Nanobody replacements against a Bacillota poly(A) polymerase

The target was a poly(A) polymerase from Bacillota, possibly a single domain of it.

Target sequence: MIKLNIFNMDEFLKVVNECIGPVNMLSANGKKININKNETAKLDLERKHAVNGNSLLLCLDIPEAKDYLNIVFFSIGDC

Starting nanobody: QVQLQESGGGLVQPGGSLRLSCAASGLTSSNYFMGWFRQAPGKEREFVAMILISGGSPDYADSVKGRFTISRDNGKNTVYLQMDSLKPEDTAVYYCAAATRYRNDDSLEGMFDSWGQGTQVTVSS

Co-folded model of the target and the binder:
């Protein structure tokens, strides 16, 4: 589980599409939504990101270790 | 250059515990993964556990979930692997590893760009 502040939602979602396992987004009430291969969730994220000033903090659960590395390094690759 | 030094290996009976340590030096990033791999005689090296130093939940191989715990010491660039309920199949050379930058590799192991020398863990009655 990790918290990431997403500034480039389009590039983040491209990395998510390349993941081999689930990429679970946690809501404030603890519900998990797998956003990998979920177009409705992706559209909702793009809308929320735009409304929130092109920055969106996500809490993610990424069970596959390789996917976790890829999302962390790509999403914050310059950190 | 990045250097990793393992310690804490040894001989233990089944059901016993060991704690491995890995100290890192030469790191130029504040945001990197450290983890453990292991290689049993005649087998390929396999992933055990990893943790992002800046935070987040650790990740584990299915074979060690619930028995092994990876942790970090924020002040010393050191990670630990607490190994409980050890079994003979845990016998292996354990390698500390670090992933310090993005790599486009097909394998999890290939994402790790720095490696320690290994420490022997033997679980035998």
């Amino acid at each position: 589980m990790i918290k990431l502040n997403i500034f480039n939602m389009d590039e983040f979602l491209k990395v998510v599409n390349e993941c081999i396992g689930p990429v679970n987004m946690l809501s404030a009430n603890g519900k998990k939504i797998n956003i990998n291969k979920n177009e409705t969730a992706k559209l909702d994220l793009e809308r929320k990101h735009a409304v929130n000033g092109n920055s969106l903090l996500l809490c993610l659960d990424i069970p596959e270790a390789k996917d976790y590395l890829n999302i962390v390094f790509f999403s914050i690759g310059d950190c | 250059q990045v250097q990793l030094q393992e310690s804490g290996g040894g001989l233990v009976q089944p059901g016993g515990s060991l704690r491995l340590s890995c100290a890192a030096s030469g790191l130029t990033s504040s945001n990197y993964f450290m983890g453990w791999f292991r290689q049993a005689p005649g087998k390929e090296r396999e992933f055990v556990a990893m943790i992002l130093i800046s935070g987040g939940s650790p990740d584990y191989a299915d074979s060690v979930k619930g028995r092994f715990t990876i942790s970090r010491d924020n002040g010393k660039n050191t990670v630990y692997l607490q190994m409980d309920s050890l079994k003979p199949e845990d016998t292996a050379v354990y390698y500390c590893a670090a992933a310090t930058r993005y790599r486009n590799d097909d394998s999890l192991e290939g994402m790790f760009d720095s490696w320690g020398q290994g420490t022997q863990v033997t679980v035998s009655s």

Nothing was measured: every structure and outcome here was computed by a prediction model.

The first candidate, S57V+L108P (numbered sequentially, not by an antibody scheme), likely diminished binding, according to the model. In the starting binder, S57 in CDR2 hydrogen-bonded to target M1 and Y68, while L108 in CDR3 rested against target A65, K66 and L69. The candidate could not be placed reliably. Proline may have distorted CDR3, but the valine could also have been responsible. The starting design remained the parent, the best design so far.

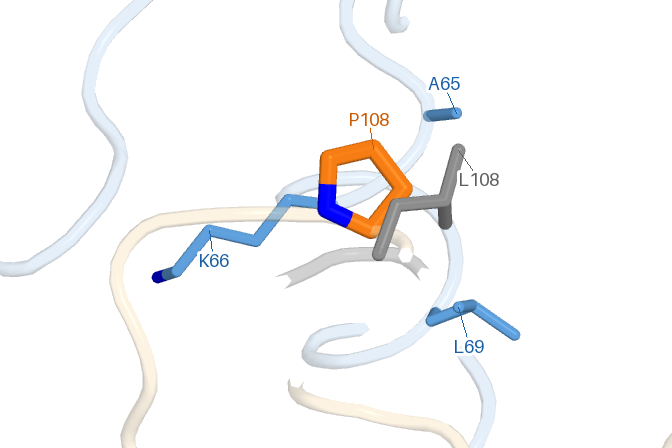
L108P beside target A65, K66 and L69, with the old side chain gray, the new one orange and target residues blue. In every panel, a dashed line is a polar contact in that particular model; a bond that most other predictions lack is treated as absent in the text.

In the M50T+D59W+R101Y+D105E candidate, predicted recognition of the target improved over the parent. Binder D59 had touched only target A65, whereas W59 also lay against Y68 and hydrogen-bonded to the I62 backbone. Tryptophan offers both a broad ring and a hydrogen-bond donor, which plausibly suited this patch. The smaller T50 kept target Y68 but gave up A65 and L69, and contacts at binder positions 101 and 105 were unchanged. All four replacements were carried forward, with none isolated as the cause.

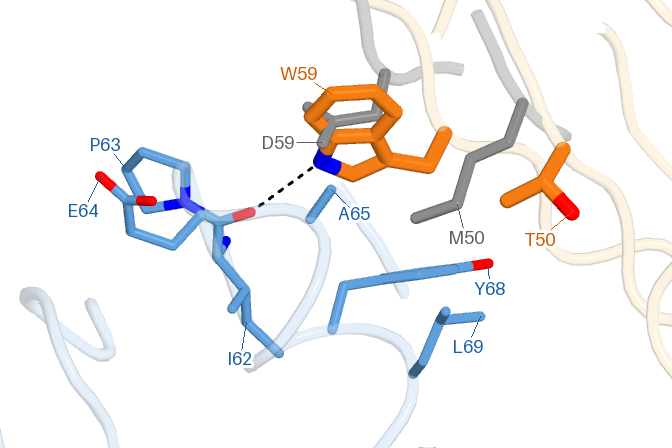
D59W and M50T with target I62, A65, Y68 and L69.

The F33I+M111I candidate was predicted to bind far worse. Binder F33 in CDR1 had covered target Y68, L69, V72 and F73, and M111 had reached target K66 and L69. Isoleucine branches near the backbone and may have fitted one or both sites poorly, but no dependable complex emerged to show this.

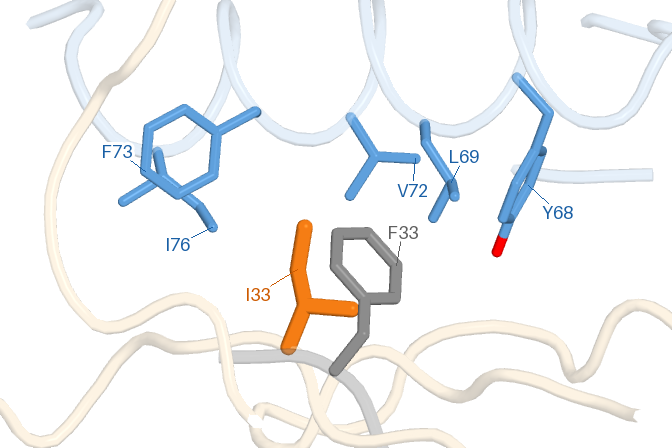
F33I among target Y68, L69, V72, F73 and I76.

When F33V+L108V was introduced, the model showed tighter binding. V33 retained only target F73, while V108 still met target A65 and K66. Elsewhere, binder L52 gained contact with target V72, and binder S57 with target I2. The smaller side chains may have let CDR2 settle more favorably. This candidate became the parent.

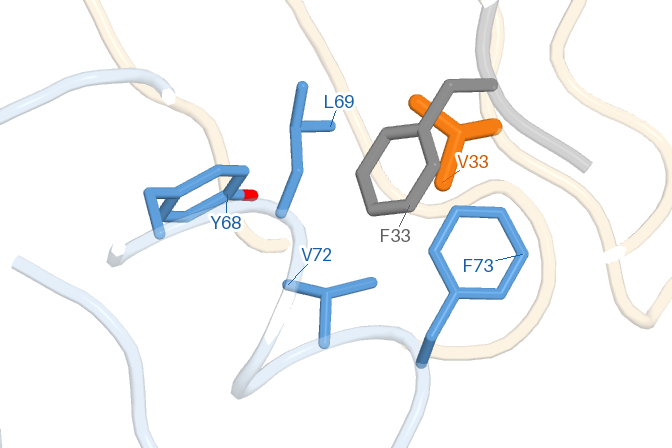
F33V facing target Y68, L69, V72 and F73.

The modeled complex suggested that S57Q+P58M tightened binding relative to the parent. Q57 kept serine's contact with target I2 and its backbone hydrogen bond to target Y68, and also reached L4 and hydrogen-bonded to the K3 backbone on the target's strand. Binder position 58 only grazed the target before and after. Glutamine's length and amide tip offered the likelier explanation, though it was not tested alone. Both replacements passed into the new parent.

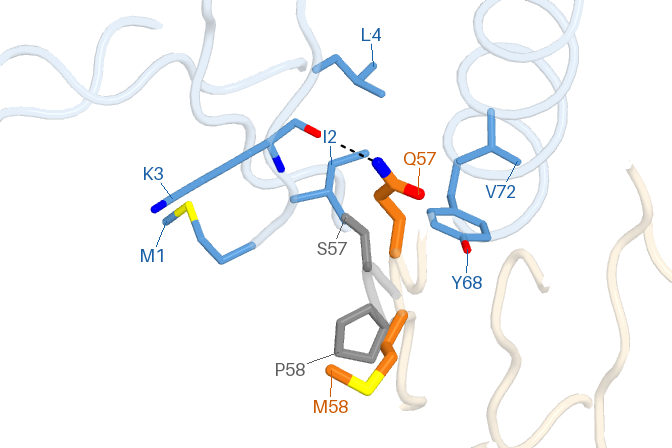
S57Q and P58M near target I2, K3, L4 and Y68.

By the model's account, Q57S+M58P+W59D+Y101S likely diminished binding greatly, and no trustworthy arrangement was found. Binder M58 and Y101 had been marginal, but Q57 had held the target's strand and W59 had hydrogen-bonded to the backbone of target I62 and P63. Losing those two side chains was the most plausible cause.

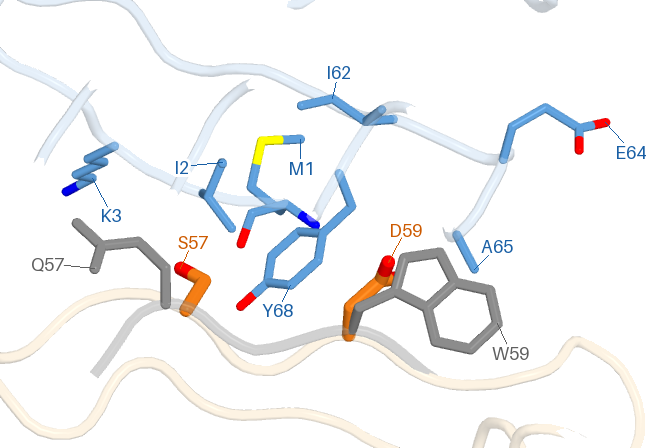
Q57S and W59D, overlaid on the parent's pose, with target I2, K3, I62, A65 and Y68.

In the M58T+W59D+Y101S+D106S candidate, computed recognition was far poorer than in the parent, and the binder's placement was uncertain. Binder M58, Y101 and D106 had only brushed the target. Suspicion therefore fell on W59D, since aspartate could neither cover target Y68 as the ring had nor donate a side-chain hydrogen bond to the neighboring loop.

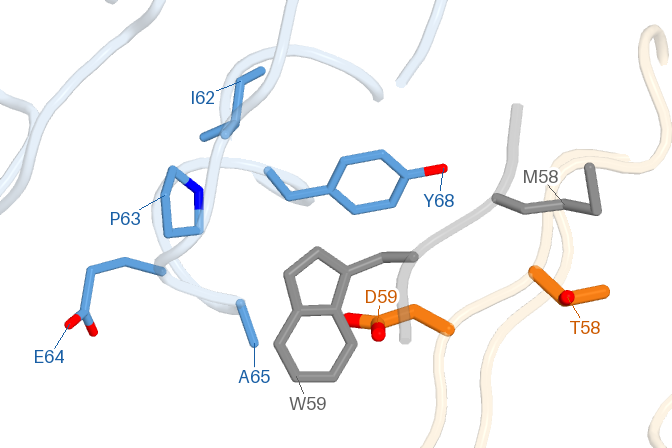
W59D and M58T beside target I62, P63, A65 and Y68.

The N31I+V33Y+M58N+Y102W candidate was expected to bind much worse. In the parent, N31 met target I76, V33 met target L69 and F73, and Y102 also met F73. Tyrosine at binder position 33 may have crowded the helix, but with four replacements and no reliable structure, this remained a guess.

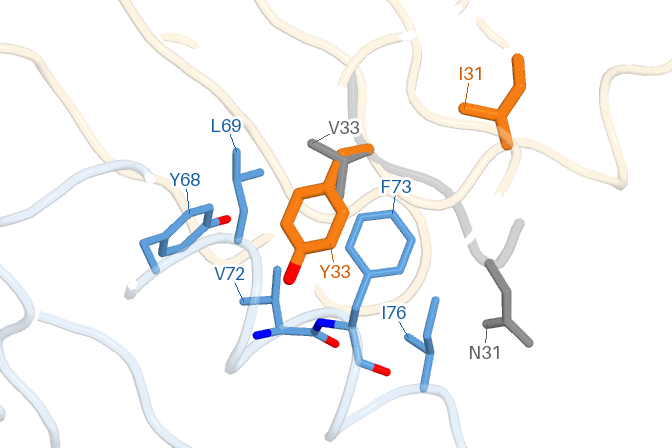
V33Y and N31I, overlaid on the parent's pose, with target L69, V72, F73 and I76.

Introducing T50N+L52H gave much looser predicted binding and no settled complex. Binder T50 had touched target Y68, and binder L52 had leaned on target I76. Both replacements put more polar groups against a largely hydrophobic helix face, where they may have shed water without finding hydrogen-bond partners.

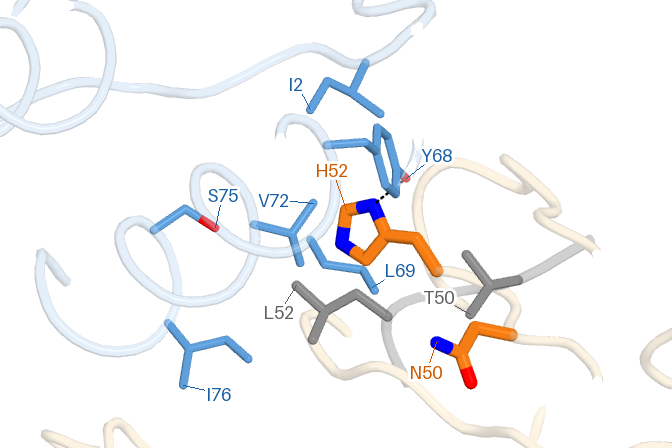
L52H and T50N with target Y68, V72, S75 and I76.

Modeling suggested that T50E+L52Y greatly loosened binding. Glutamate brought a charge to the site beside target Y68, and tyrosine put a larger, rigid ring where leucine had met target I76. Either could have been costly, but the new contacts could not be established.

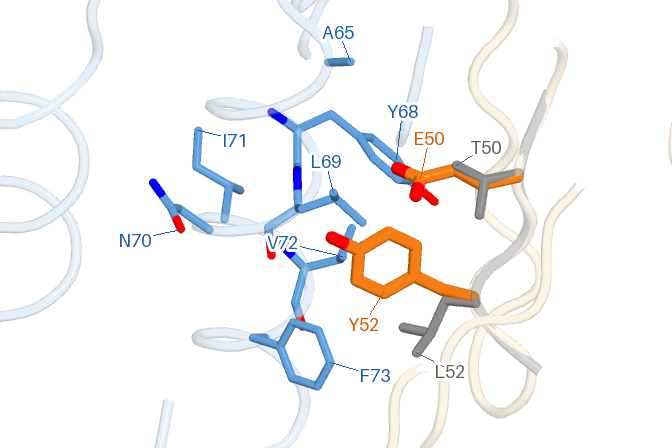
L52Y and T50E, overlaid on the parent's pose, with target A65, Y68, L69 and V72.

From what the model said, M58W+M111D likely weakened binding severely, leaving the docking unresolved. Binder M58 had been peripheral, whereas M111 had lain against target K66 and L69. An aspartate near a lysine might look attractive, but it probably sacrificed hydrophobic cover over target L69. The bulky W58 may also have contributed.

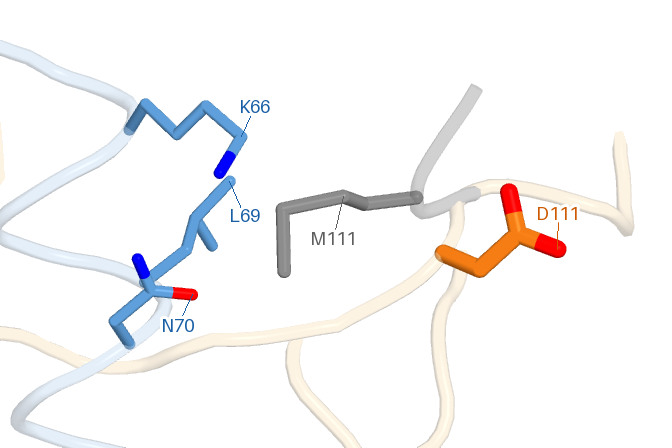
M111D, overlaid on the parent's pose, with target K66, L69 and N70.

In the T50K+V108F candidate, predicted recognition fell far below the parent's. Compact side chains had sufficed at both sites, T50 against target Y68 and V108 against target A65 and K66. A long charged chain and an aromatic ring may not have fitted there, although no credible geometry was available to check.

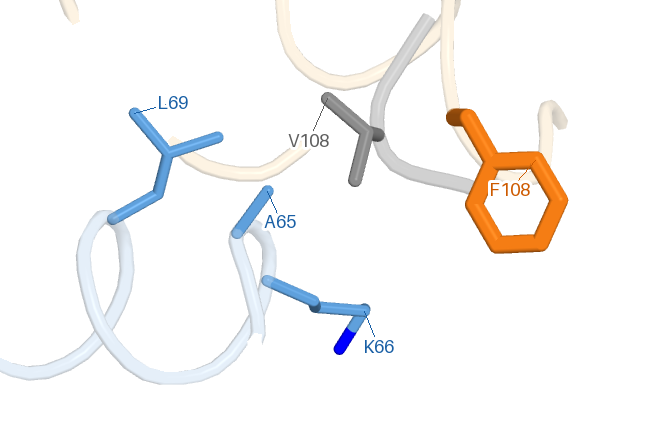
V108F next to target A65, K66 and L69.

The T50M+Q57T+W59D+D106S candidate bound far worse in the prediction and had no well-defined position. Threonine was probably too short to reproduce glutamine's reach to target K3 and L4, and the tryptophan over target A65 and Y68 was gone again. Each return to D59 had fared badly, though always alongside other replacements.

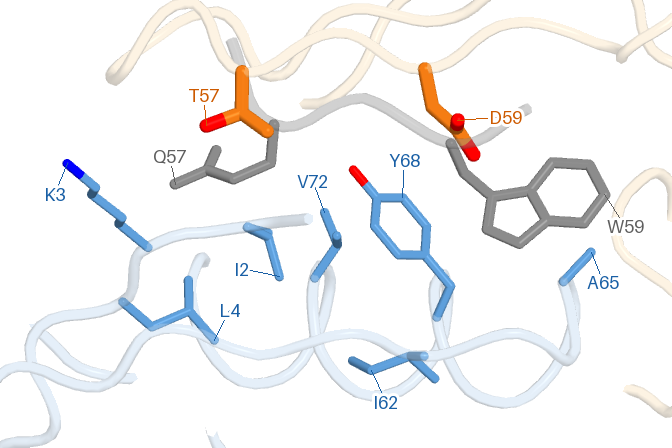
Q57T and W59D with target I2, K3, L4, I62, A65 and Y68.

With V33I+Y101N introduced, the model showed looser binding. I33 kept target L69 and F73 and added V72, and binder M111 gained target F73. N101, like the tyrosine before it, only skimmed target F73. These contacts did not explain the decline, since the candidate touched more of the target yet fared worse.

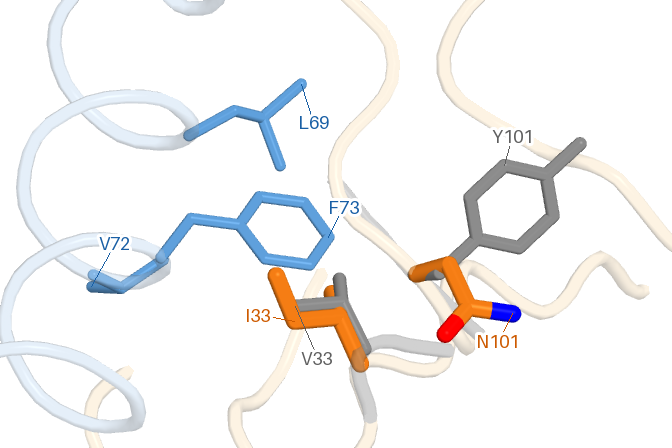
V33I and Y101N near target L69, V72 and F73.

The modeled complex indicated that V33F+V108L loosened binding sharply. F33 spread over target Y68, L69, V72 and F73 again, while L108 touched the same residues as valine had. However, binder T50 lost target Y68, and binder Q57 lost both target L4 and its hydrogen bond to the K3 backbone. The added bulk seemed to win local contact at the expense of CDR2, consistent with the earlier gain from the opposite pair of replacements.

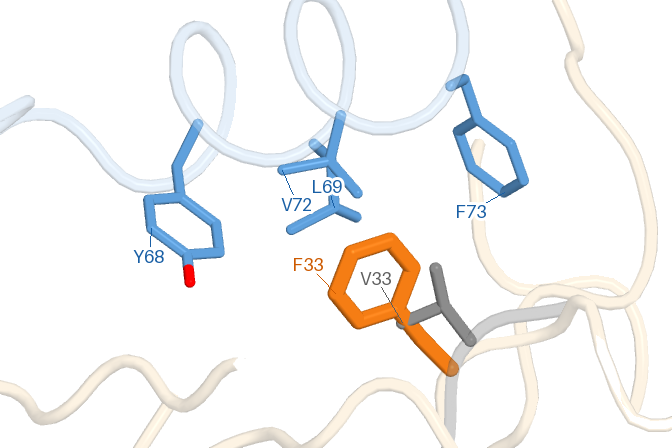
V33F against target Y68, L69, V72 and F73.

In the L52R+Y102N candidate, modeled recognition was much poorer than in the parent. R52 kept target I76, added V72 and S75, and hydrogen-bonded to S75. N102 scarcely reached target F73, which tyrosine had rested on, and binder V33 lost target L69, although other binder residues picked up contacts with both. The new hydrogen bond may not have repaid the cost of placing a charge on a hydrophobic surface or of removing the aromatic ring.

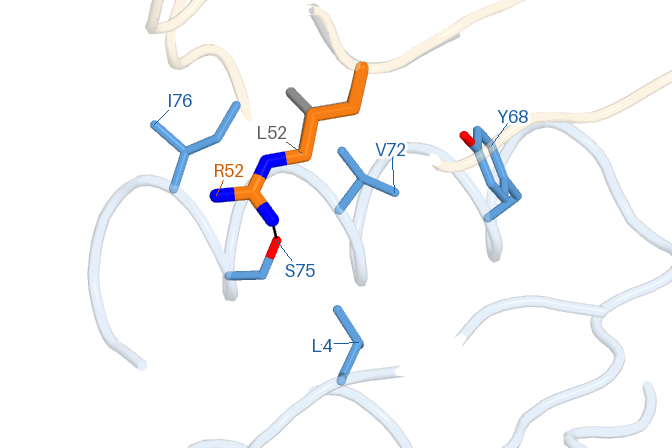
L52R with target V72, S75 and I76.

The Y102W+D106H candidate was predicted to bind about as well as the parent. W102 preserved the contact with target F73 and added a hydrogen bond to target N70, while binder position 106 stayed at the fringe of target K66. An exposed hydrogen bond competes with water, which might explain the lack of gain. The parent was retained.

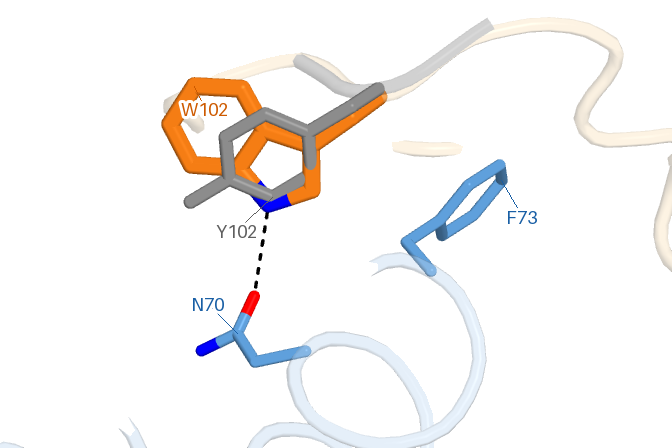
Y102W beside target N70 and F73.

Introducing L52M+A99S+Y102V+F112L led to far looser computed binding, with no convincing complex. In the parent, L52 met target I76, A99 and Y102 met target F73, and F112 met target L69. Removing two aromatic rings and making position 99 polar may have eroded the hydrophobic cover of the helix, but the individual effects could not be separated.

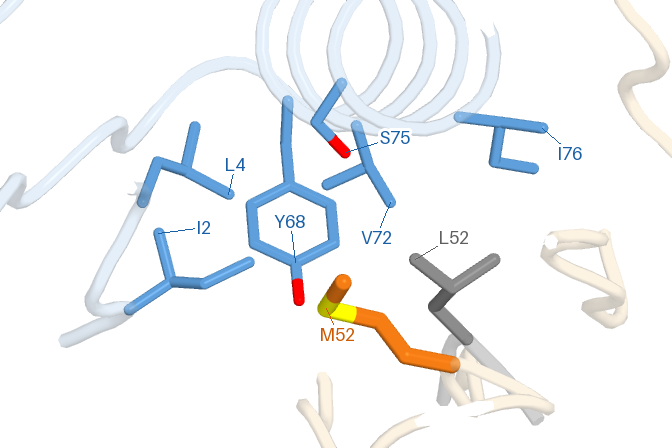
L52M near target V72, S75 and I76.

The modeled complex suggested that V33F+T50M+Q57T+M58P greatly loosened binding. F33 and M50 regained their broad contacts with the helix. T57 kept the backbone hydrogen bond to target Y68 but engaged target M1 in place of I2, K3 and L4. P58 made no lasting contact, and binder F112 lost target L69. Extra bulk against the helix apparently did not make up for a poorer hold on the strand.

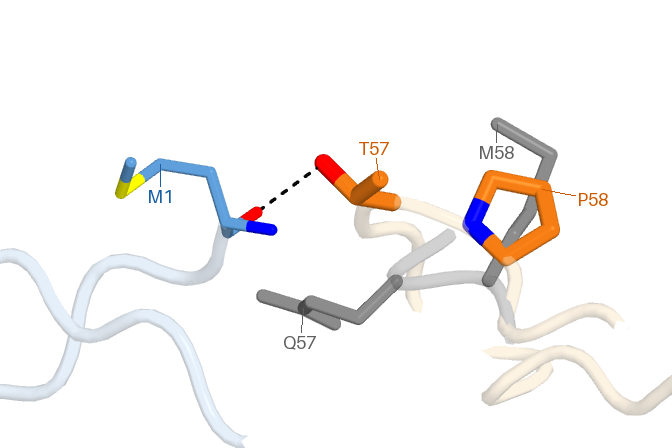
Q57T and M58P near target M1, with the parent overlaid on the candidate's pose.

The best design overall was the fifth candidate, which combined M50T+D59W+R101Y+D105E, F33V+L108V and S57Q+P58M. It was predicted to bind far better than the starting nanobody, and its interface was modeled with confidence.

Final nanobody: QVQLQESGGGLVQPGGSLRLSCAASGLTSSNYVMGWFRQAPGKEREFVATILISGGQMWYADSVKGRFTISRDNGKNTVYLQMDSLKPEDTAVYYCAAATYYRNEDSVEGMFDSWGQGTQVTVSS

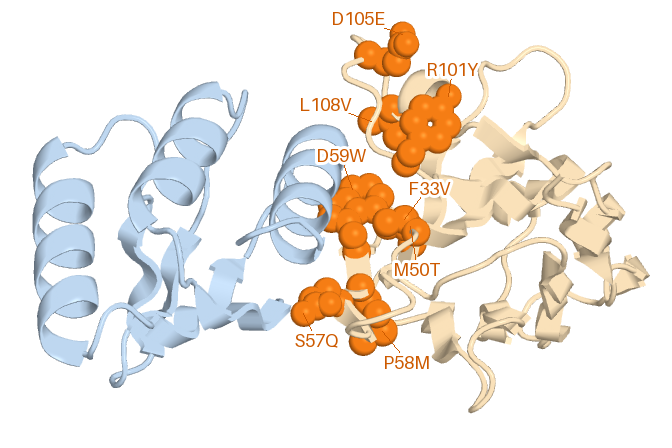
The whole final complex, with the target pale blue, the binder pale orange and side chains that differ from the start as orange spheres.

The predictions favored a binder that covered the target's helix from A65 to I76 while holding the adjacent strand and loop through CDR2. That meant glutamine at binder position 57, long enough to reach target K3 and L4, and tryptophan at 59, lying on target A65 and Y68 and hydrogen-bonding to the loop backbone. Against the helix, they favored compact side chains at binder V33, T50 and V108, hydrophobic ones at L52, A99, M111 and F112, and an aromatic ring, tyrosine or tryptophan, at 102 beside target F73. Binder positions 58, 101 and 106 made little direct contact.

The predictions argued against added bulk at binder positions 33 and 108, shorter side chains at 57, aspartate at 59, and charged or strongly polar groups at 50, 52 and 111. Because every candidate carried several replacements, these preferences remained inferences. Taken together, they favored a fit that engaged helix, loop and strand at once over the broadest contact at any single position.